# Nanobody substitutions against a Bradyrhizobium RelE/ParE family toxin

The target was a RelE/ParE family toxin from a Bradyrhizobium type II toxin-antitoxin system: MRPKLKSRRLGPNTACEYRYTLPALADLDSILTYISATSPQGAERVQRRIRDVIALLLVQPEIGLRTDDPDIRRLTTTPHPFLIFFEIGNQEIIIHAIRHGARDPGGMPCARDPV

The starting binder was a 126-residue nanobody: QVQLVESGGGLVQPGGSLRLSCAASGSISSIEGIGWYRQAPGKQRELVAHITSGGRTDYADSVKGRFTISRDNAKNTVYLQMNSLKPEDTAVYYCNEAERVPTRRGYFYDPLGDSWGQGTQVTVSS

Predicted starting complex, target first:
Amino acid sequence: MRPKLKSRRLGPNTACEYRYTLPALADLDSILTYISATSPQGAERVQRRIRDVIALLLVQPEIGLRTDDPDIRRLTTTPHPFLIFFEIGNQEIIIHAIRHGARDPGGMPCARDPV
Amino acid sequence: QVQLVESGGGLVQPGGSLRLSCAASGSISSIEGIGWYRQAPGKQRELVAHITSGGRTDYADSVKGRFTISRDNAKNTVYLQMNSLKPEDTAVYYCNEAERVPTRRGYFYDPLGDSWGQGTQVTVSS
């Protein structure tokens, strides 16, 4: 099954949607699995936060910073700093990667007391 | 935060070789990717080579077959071996953390943060 990198649209006036590429889904799964090993509740909060941030991108995609690739933007989430790499396509937002924003070897943001 | 320091640049004749070092203040095993970049006067900074923690490498087309990136985790150092140097390779060379991001067209390597070191000058002069 191909990742949905292109809109499966009904017509030229369809609402903006978002999609994960297969690598981005793998990133999300790895992040949530890691957090869930110590805090299942923390994993659920991170998943919800990432979904909420992507919903904001559907309304205001320009909040993402430009990268050296002209098609790719980067957004840092808060309070749990993840990097979301995305593309603004025709009628869709495409999520290409999700990475940690913090390099602290002591743990993920959700390994501590959440909000 | 791990700091990366460049060294090993110098003046060399065309066809010569240099080995650049990117020494880390801490363990590089926690860094997913490290890239070598270069910037010639009046030009944009460009990626030259990238290496992941797993050892996967990638190179700019202009240096393929001449440059080799490698890492030594025990010494917390990433190297750039530059052979068959050309005047066009003249630039300040920098190393930095770089995220490897899959895209529709392959991969791009996003430098994390705004912080660049002093770099190391490589001059290839006939």
């Amino acid at each position: 099954m191909r990742p949905k990198l292109k809109s499966r649209r009904l017509g030229p006036n369809t609402a903006c949607e978002y999609r994960y590429t297969l690598p981005a889904l793998a990133d999300l799964d790895s992040i949530l699995t890691y957090i869930s090993a110590t805090s299942p509740q923390g994993a659920e909060r991170v998943q919800r936060r990432i979904r909420d941030v992507i919903a904001l991108l559907l309304v205001q995609p320009e909040i993402g910073l430009r990268t050296d690739d002209p098609d790719i933007r980067r957004l840092t989430t808060t309070p749990h700093p993840f990097l979301i790499f995305f593309e603004i396509g025709n009628q869709e937002i495409i999520i290409h990667a999700i990475r940690h924003g913090a390099r602290d070897p002591g743990g993920m943001p959700c390994a501590r007391d959440p909000v | 935060q791990v700091q990366l320091v460049e060294s090993g640049g110098g003046l060399v004749q065309p066809g010569g070789s240099l080995r650049l070092s990117c020494a880390a203040s801490g363990s590089i095993s926690s860094i997913e990717g490290i890239g070598w970049y270069r910037q010639a006067p009046g030009k944009q900074r460009e990626l030259v080579a990238h290496i992941t923690s797993g050892g996967r490498t990638d190179y700019a087309d202009s240096v393929k077959g001449r440059f080799t990136i490698s890492r030594d985790n025990a010494k917390n150092t990433v190297y750039l071996q530059m052979n068959s140097l050309k005047p066009e390779d003249t630039a300040v060379y920098y190393c930095n953390e770089a995220e490897r991001v899959p895209t529709r067209r392959g991969y791009f390597y996003d430098p994390l943060g705004d912080s660049w070191g002093q770099g190391t000058q490589v001059t290839v002069s006939s």

The target site included strand residues R74, L83, F85, E87, H96, A97 and R99, an acidic loop from T67 to I72, and loop residues A102 to D104. The starting nanobody met it through CDR3, mixing salt bridges with hydrophobic packing.

All structures and binding outcomes here were computed, not measured. Numbering is sequential along each chain and follows no antibody scheme. Every substitution was in the binder, and "the parent" means the best design at the time.

## Round 1

D to G at position 110 and P to D at position 111 sent predicted binding far down. Binder D110 had formed a salt bridge with target R74 and rested against target F85, while binder P111 made only glancing contact. The variant could not be placed reliably, perhaps because it lost both that bridge and the stiffness of proline. The parent was kept.

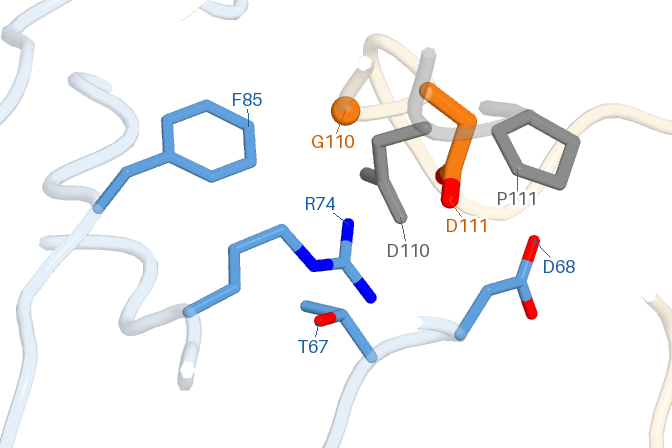
D to G at position 110 and P to D at position 111, with old side chains gray, new ones orange, and target T67, D68, R74 and F85 blue. Throughout, dashed lines are the polar contacts of just the one model drawn; the text follows the consensus of the predictions, so the two can differ.

## Round 2

With T to S at position 103 and D to E at position 110, predicted binding improved greatly over the parent. Binder S103 stayed against target I72 and added a hydrogen bond to target D69. Binder E110 kept the contacts with target R74 and F85 and also reached target T67 and the backbone of D68. Its extra length may have outweighed the nearby negative charge of target D68, though neither substitution was tested alone. Both were carried forward.

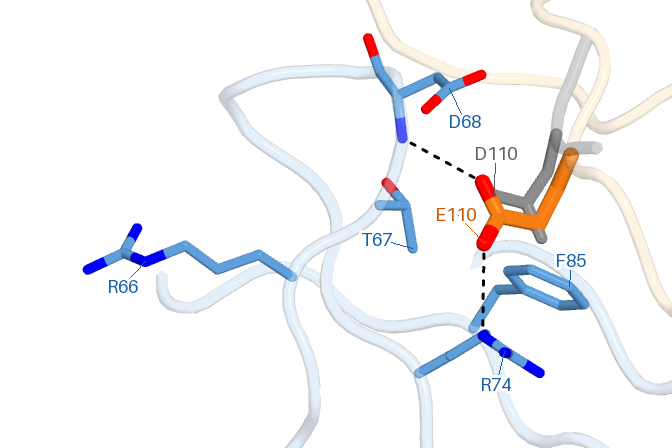
D to E at position 110, with target T67, D68, R74 and F85.

## Round 3

Given E to A at position 99 and Y to V at position 109, modelled binding rose. Binder A99 still touched target R99, while the salt bridge passed to binder E32 in CDR1, possibly because alanine left it room. Binder position 109 only grazed target D68 before and after, and the backbone of binder P111 gained a hydrogen bond to target R74. Both substitutions were kept.

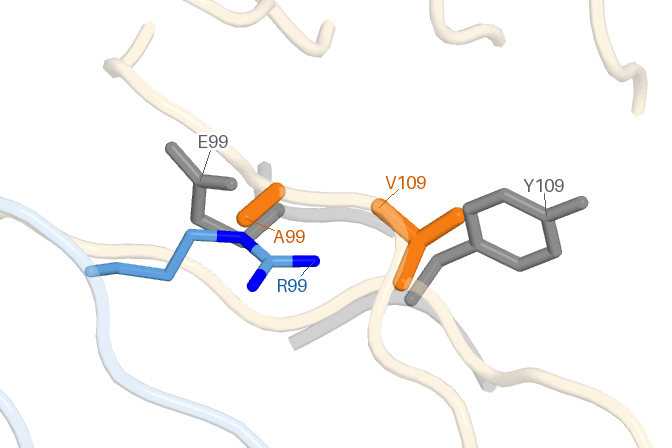
E to A at position 99 and Y to V at position 109, with target R99.

## Round 4

The outcome of V to E at position 101 and F to M at position 108 was a large predicted loss of binding. Binder V101 had leaned on target F85, and binder F108 on target T67, D69 and I72. No dependable complex emerged, and a charge beside an aromatic ring was one plausible cause. Both were discarded.

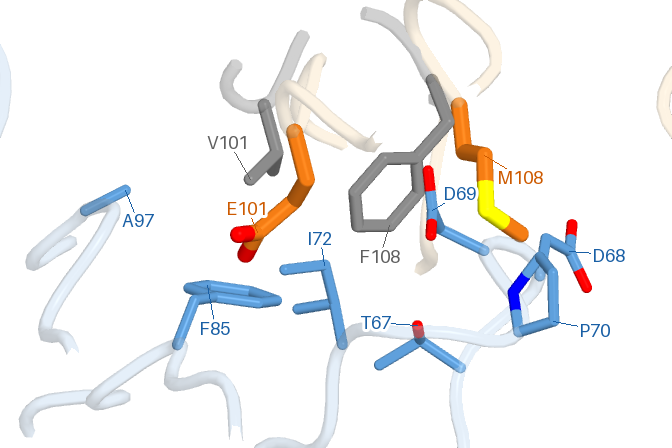
V to E at position 101 and F to M at position 108, laid onto the parent's pose, with target T67, D69, I72 and F85.

## Round 5

After E to L at position 32, F to L at position 108 and L to F at position 112, predicted binding went down sharply. Leucine could not replace the salt bridge from binder E32 to target R99, and offered the target loop less surface than binder F108. Binder L112 had made only faint contacts. The variant's placement was uncertain, leaving the cause unresolved, and the parent stood.

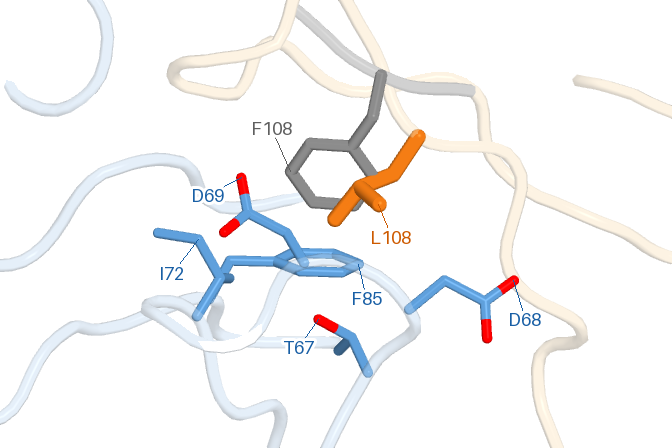
F to L at position 108, with target T67, D68, D69 and I72.

## Round 6

With P to A at position 102 and R to Y at position 104, computed binding deteriorated relative to the parent. Binder position 102 lost its packing against target A97. Binder Y104 lay against target D71, E87 and H96, but traded the salt bridge to target E87 for a hydrogen bond. New contacts with target A102 and R103 apparently did not compensate, and neither substitution was kept.

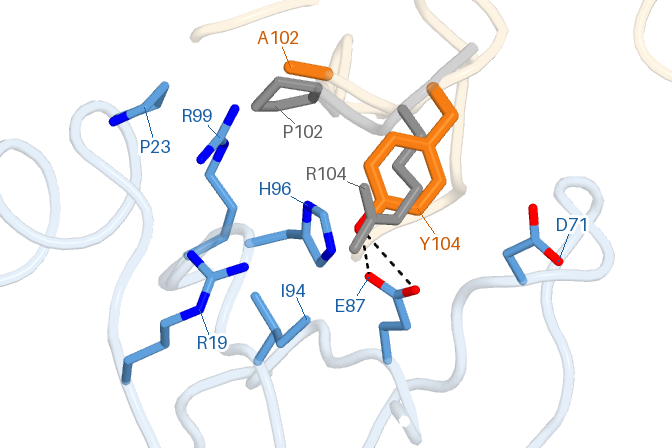
P to A at position 102 and R to Y at position 104, with target D71, E87 and H96.

## Round 7

Given S to A at position 29 and S to G at position 103, predicted binding stayed about level. Binder position 29 had no lasting contact either way. Binder G103 gave up the hydrogen bond to target D69 and most contact with target I72, suggesting that these were dispensable here. The parent was retained.

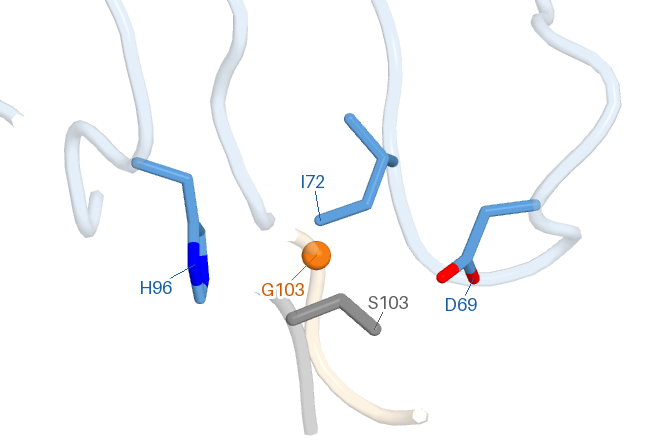
S to G at position 103, with target D69, I72 and H96.

## Round 8

The outcome of I to V at position 34, R to S at position 56 and V to I at position 101 was a predicted gain in binding. Binder I101 stayed on target F85 and reached target R99, where binder A99 lost its packing. The larger side chain may have filled this space better. The other two positions made no sustained contact, though indirect effects remained possible. All three were carried forward.

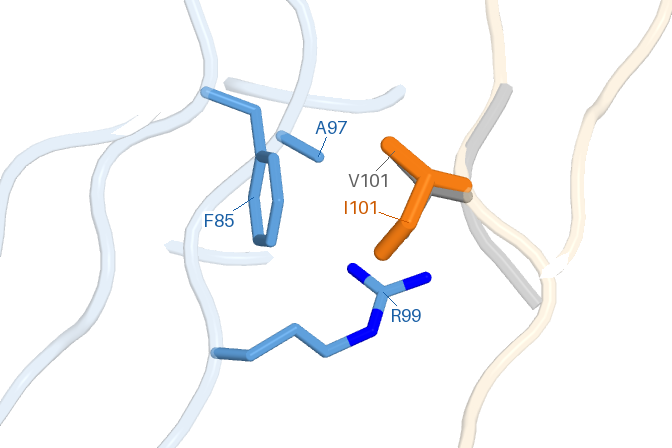
V to I at position 101, with target F85, A97 and R99.

## Round 9

E to Y at position 32 and F to K at position 108 sent modelled binding far down. Binder Y32 reached target H100 but lost the salt bridge to target R99. Binder K108 hydrogen-bonded to the backbone of target D68, yet lacked the ring's packing against target T67 and I72. The nanobody shifted, and its E110 lost the bridge to target R74. The parent stood.

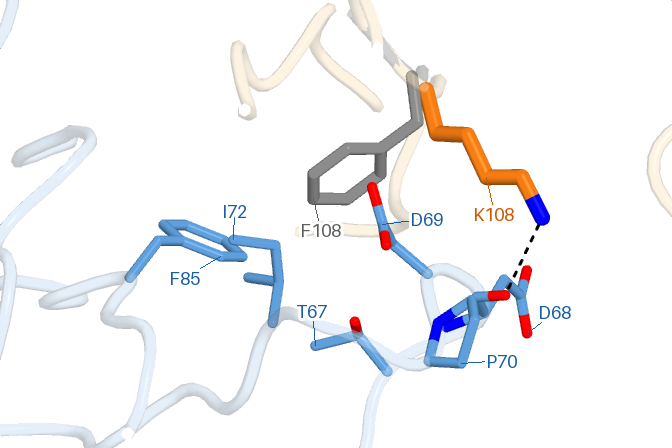
F to K at position 108, with target T67, D68, D69 and I72.

## Round 10

With P to Y at position 102 and R to H at position 105, predicted binding deteriorated. Binder Y102 lost proline's contact with target A97. Binder R105 had formed salt bridges with target D69 and D71, whereas histidine offered only a hydrogen bond to the latter. A mostly neutral side chain probably suited this acidic loop less well. Neither was kept.

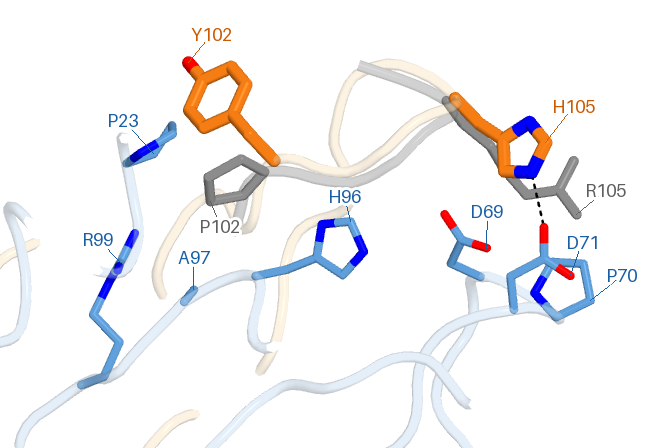
P to Y at position 102 and R to H at position 105, with target D69, D71, H96 and A97.

## Round 11

Given A to Q at position 99 and V to Y at position 109, computed binding dropped steeply. Binder Q99 pressed against target R99 while binder E32 lost its packing there, which suggested crowding. Binder position 109 still only brushed target D68. These modest changes did not explain so large a loss. The parent was retained.

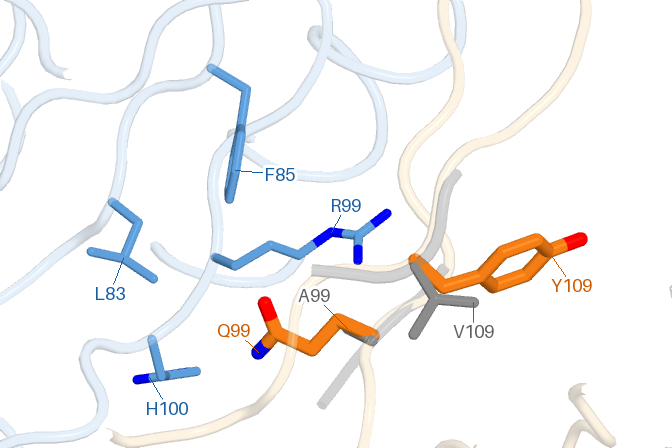
A to Q at position 99 and V to Y at position 109, with target F85, R99 and H100.

## Round 12

The outcome of S to Y at position 103, F to L at position 108 and E to Y at position 110 was a large predicted loss of binding. Binder Y103 and L108 preserved most earlier contacts, but binder Y110 replaced the salt bridge to target R74 with a hydrogen bond. The nanobody moved, and its R105 lost the bridge to target D69. Weaker charge pairing may have contributed. All three were discarded.

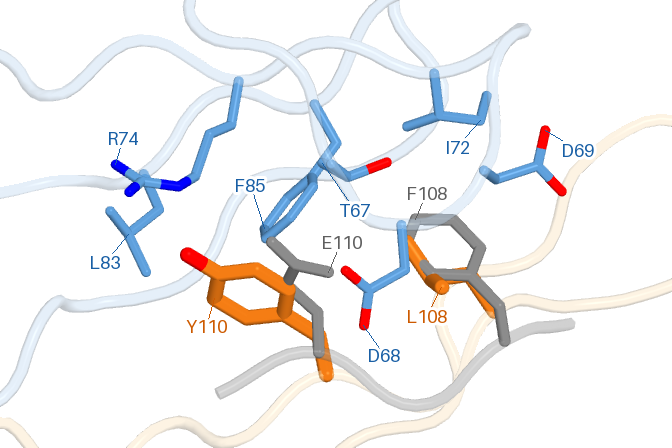
E to Y at position 110 and F to L at position 108, with target T67, I72, R74 and F85.

## Round 13

After I to V at position 101, R to I at position 105 and D to G at position 114, predicted binding went down. Binder V101 no longer reached target R99, binder I105 lost the bridges to target D69 and D71, and binder G114 lost a bridge to target R74. Any of these could have mattered, and the parent stood.

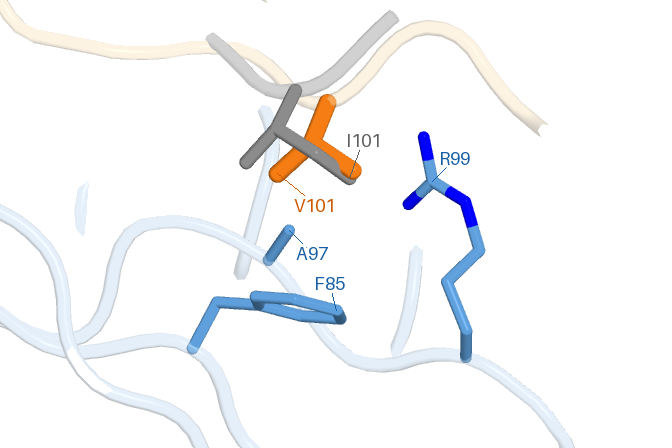
I to V at position 101, with target F85, A97 and R99.

## Round 14

With S to T at position 103, V to Y at position 109 and E to D at position 110, modelled binding deteriorated relative to the parent. All three restored starting residues. Binder D110 still paired with target R74 but missed the backbone of target D68, consistent with length being useful. Binder T103 lost the hydrogen bond to target D69, and binder Y109 remained peripheral. None was kept.

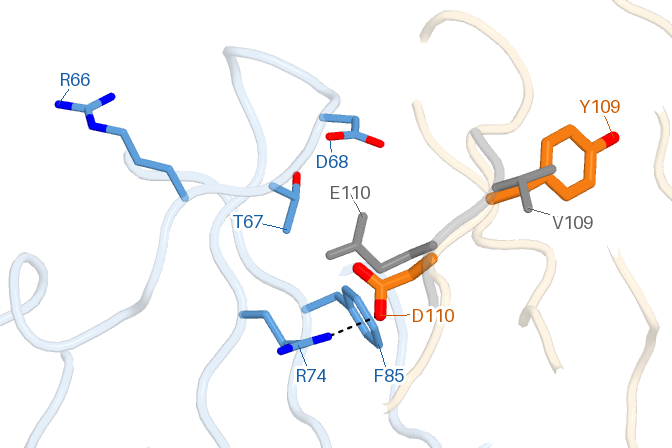
E to D at position 110 and V to Y at position 109, with target T67, D68, R74 and F85.

## Round 15

Given S to E at position 103, E to N at position 110 and P to E at position 111, predicted binding dropped sharply. No reliable placement was found. Plausible causes included an acid beside target D69, the missing charge opposite target R74, and loss of the proline whose backbone had bonded to that arginine. The parent was kept.

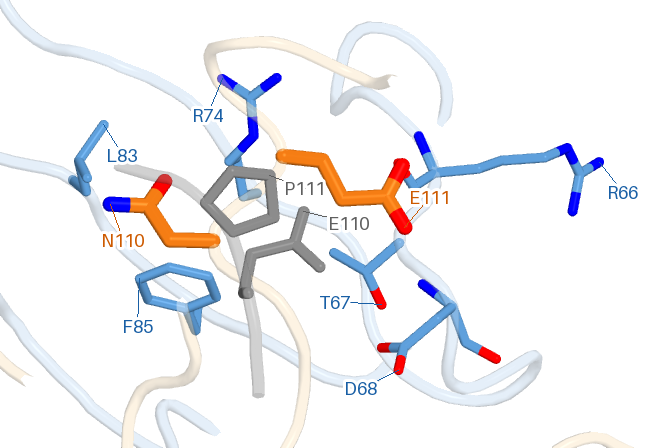
E to N at position 110 and P to E at position 111, with target D68, R74 and F85.

## The best design and what the predictions favor

The best design came from round 8 and was predicted to bind far better than the start: QVQLVESGGGLVQPGGSLRLSCAASGSISSIEGVGWYRQAPGKQRELVAHITSGGSTDYADSVKGRFTISRDNAKNTVYLQMNSLKPEDTAVYYCNEAARIPSRRGYFVEPLGDSWGQGTQVTVSS

It carried V34, S56, A99, I101, S103, V109 and E110, and its interface was modelled with confidence.

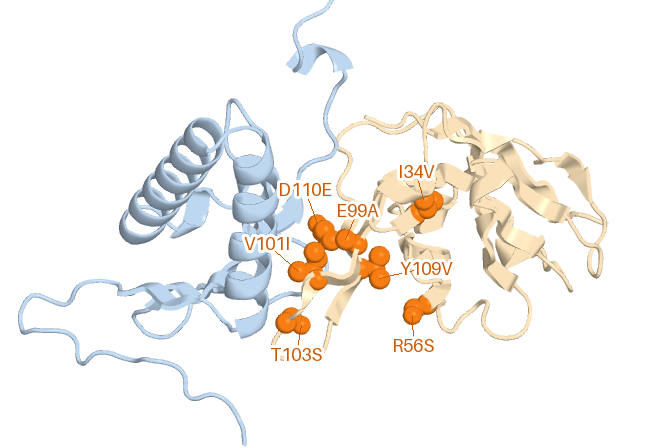
The whole final complex, with the target pale blue, the binder pale orange, and side chains that differ from the start as orange spheres.

Because substitutions came in groups, preferences at single positions are inferences. The predictions favored binder acids facing the target's arginines: E32 at target R99, and E110 and D114 at target R74. They also favored binder arginines facing its acids: R104 at target E87, and R105 at target D69 and D71.

Among these charges, the favored binder packed I101 against target F85 and R99, P102 against target A97, and aromatic F108 against the acidic loop. It kept proline at 111 and small residues at 99 and 103, where the S103 hydrogen bond seemed optional. The predictions argued against removing the acid at binder position 32 or 110, putting charge at 101, replacing F108, or trading the arginines' salt bridges for neutral hydrogen bonds.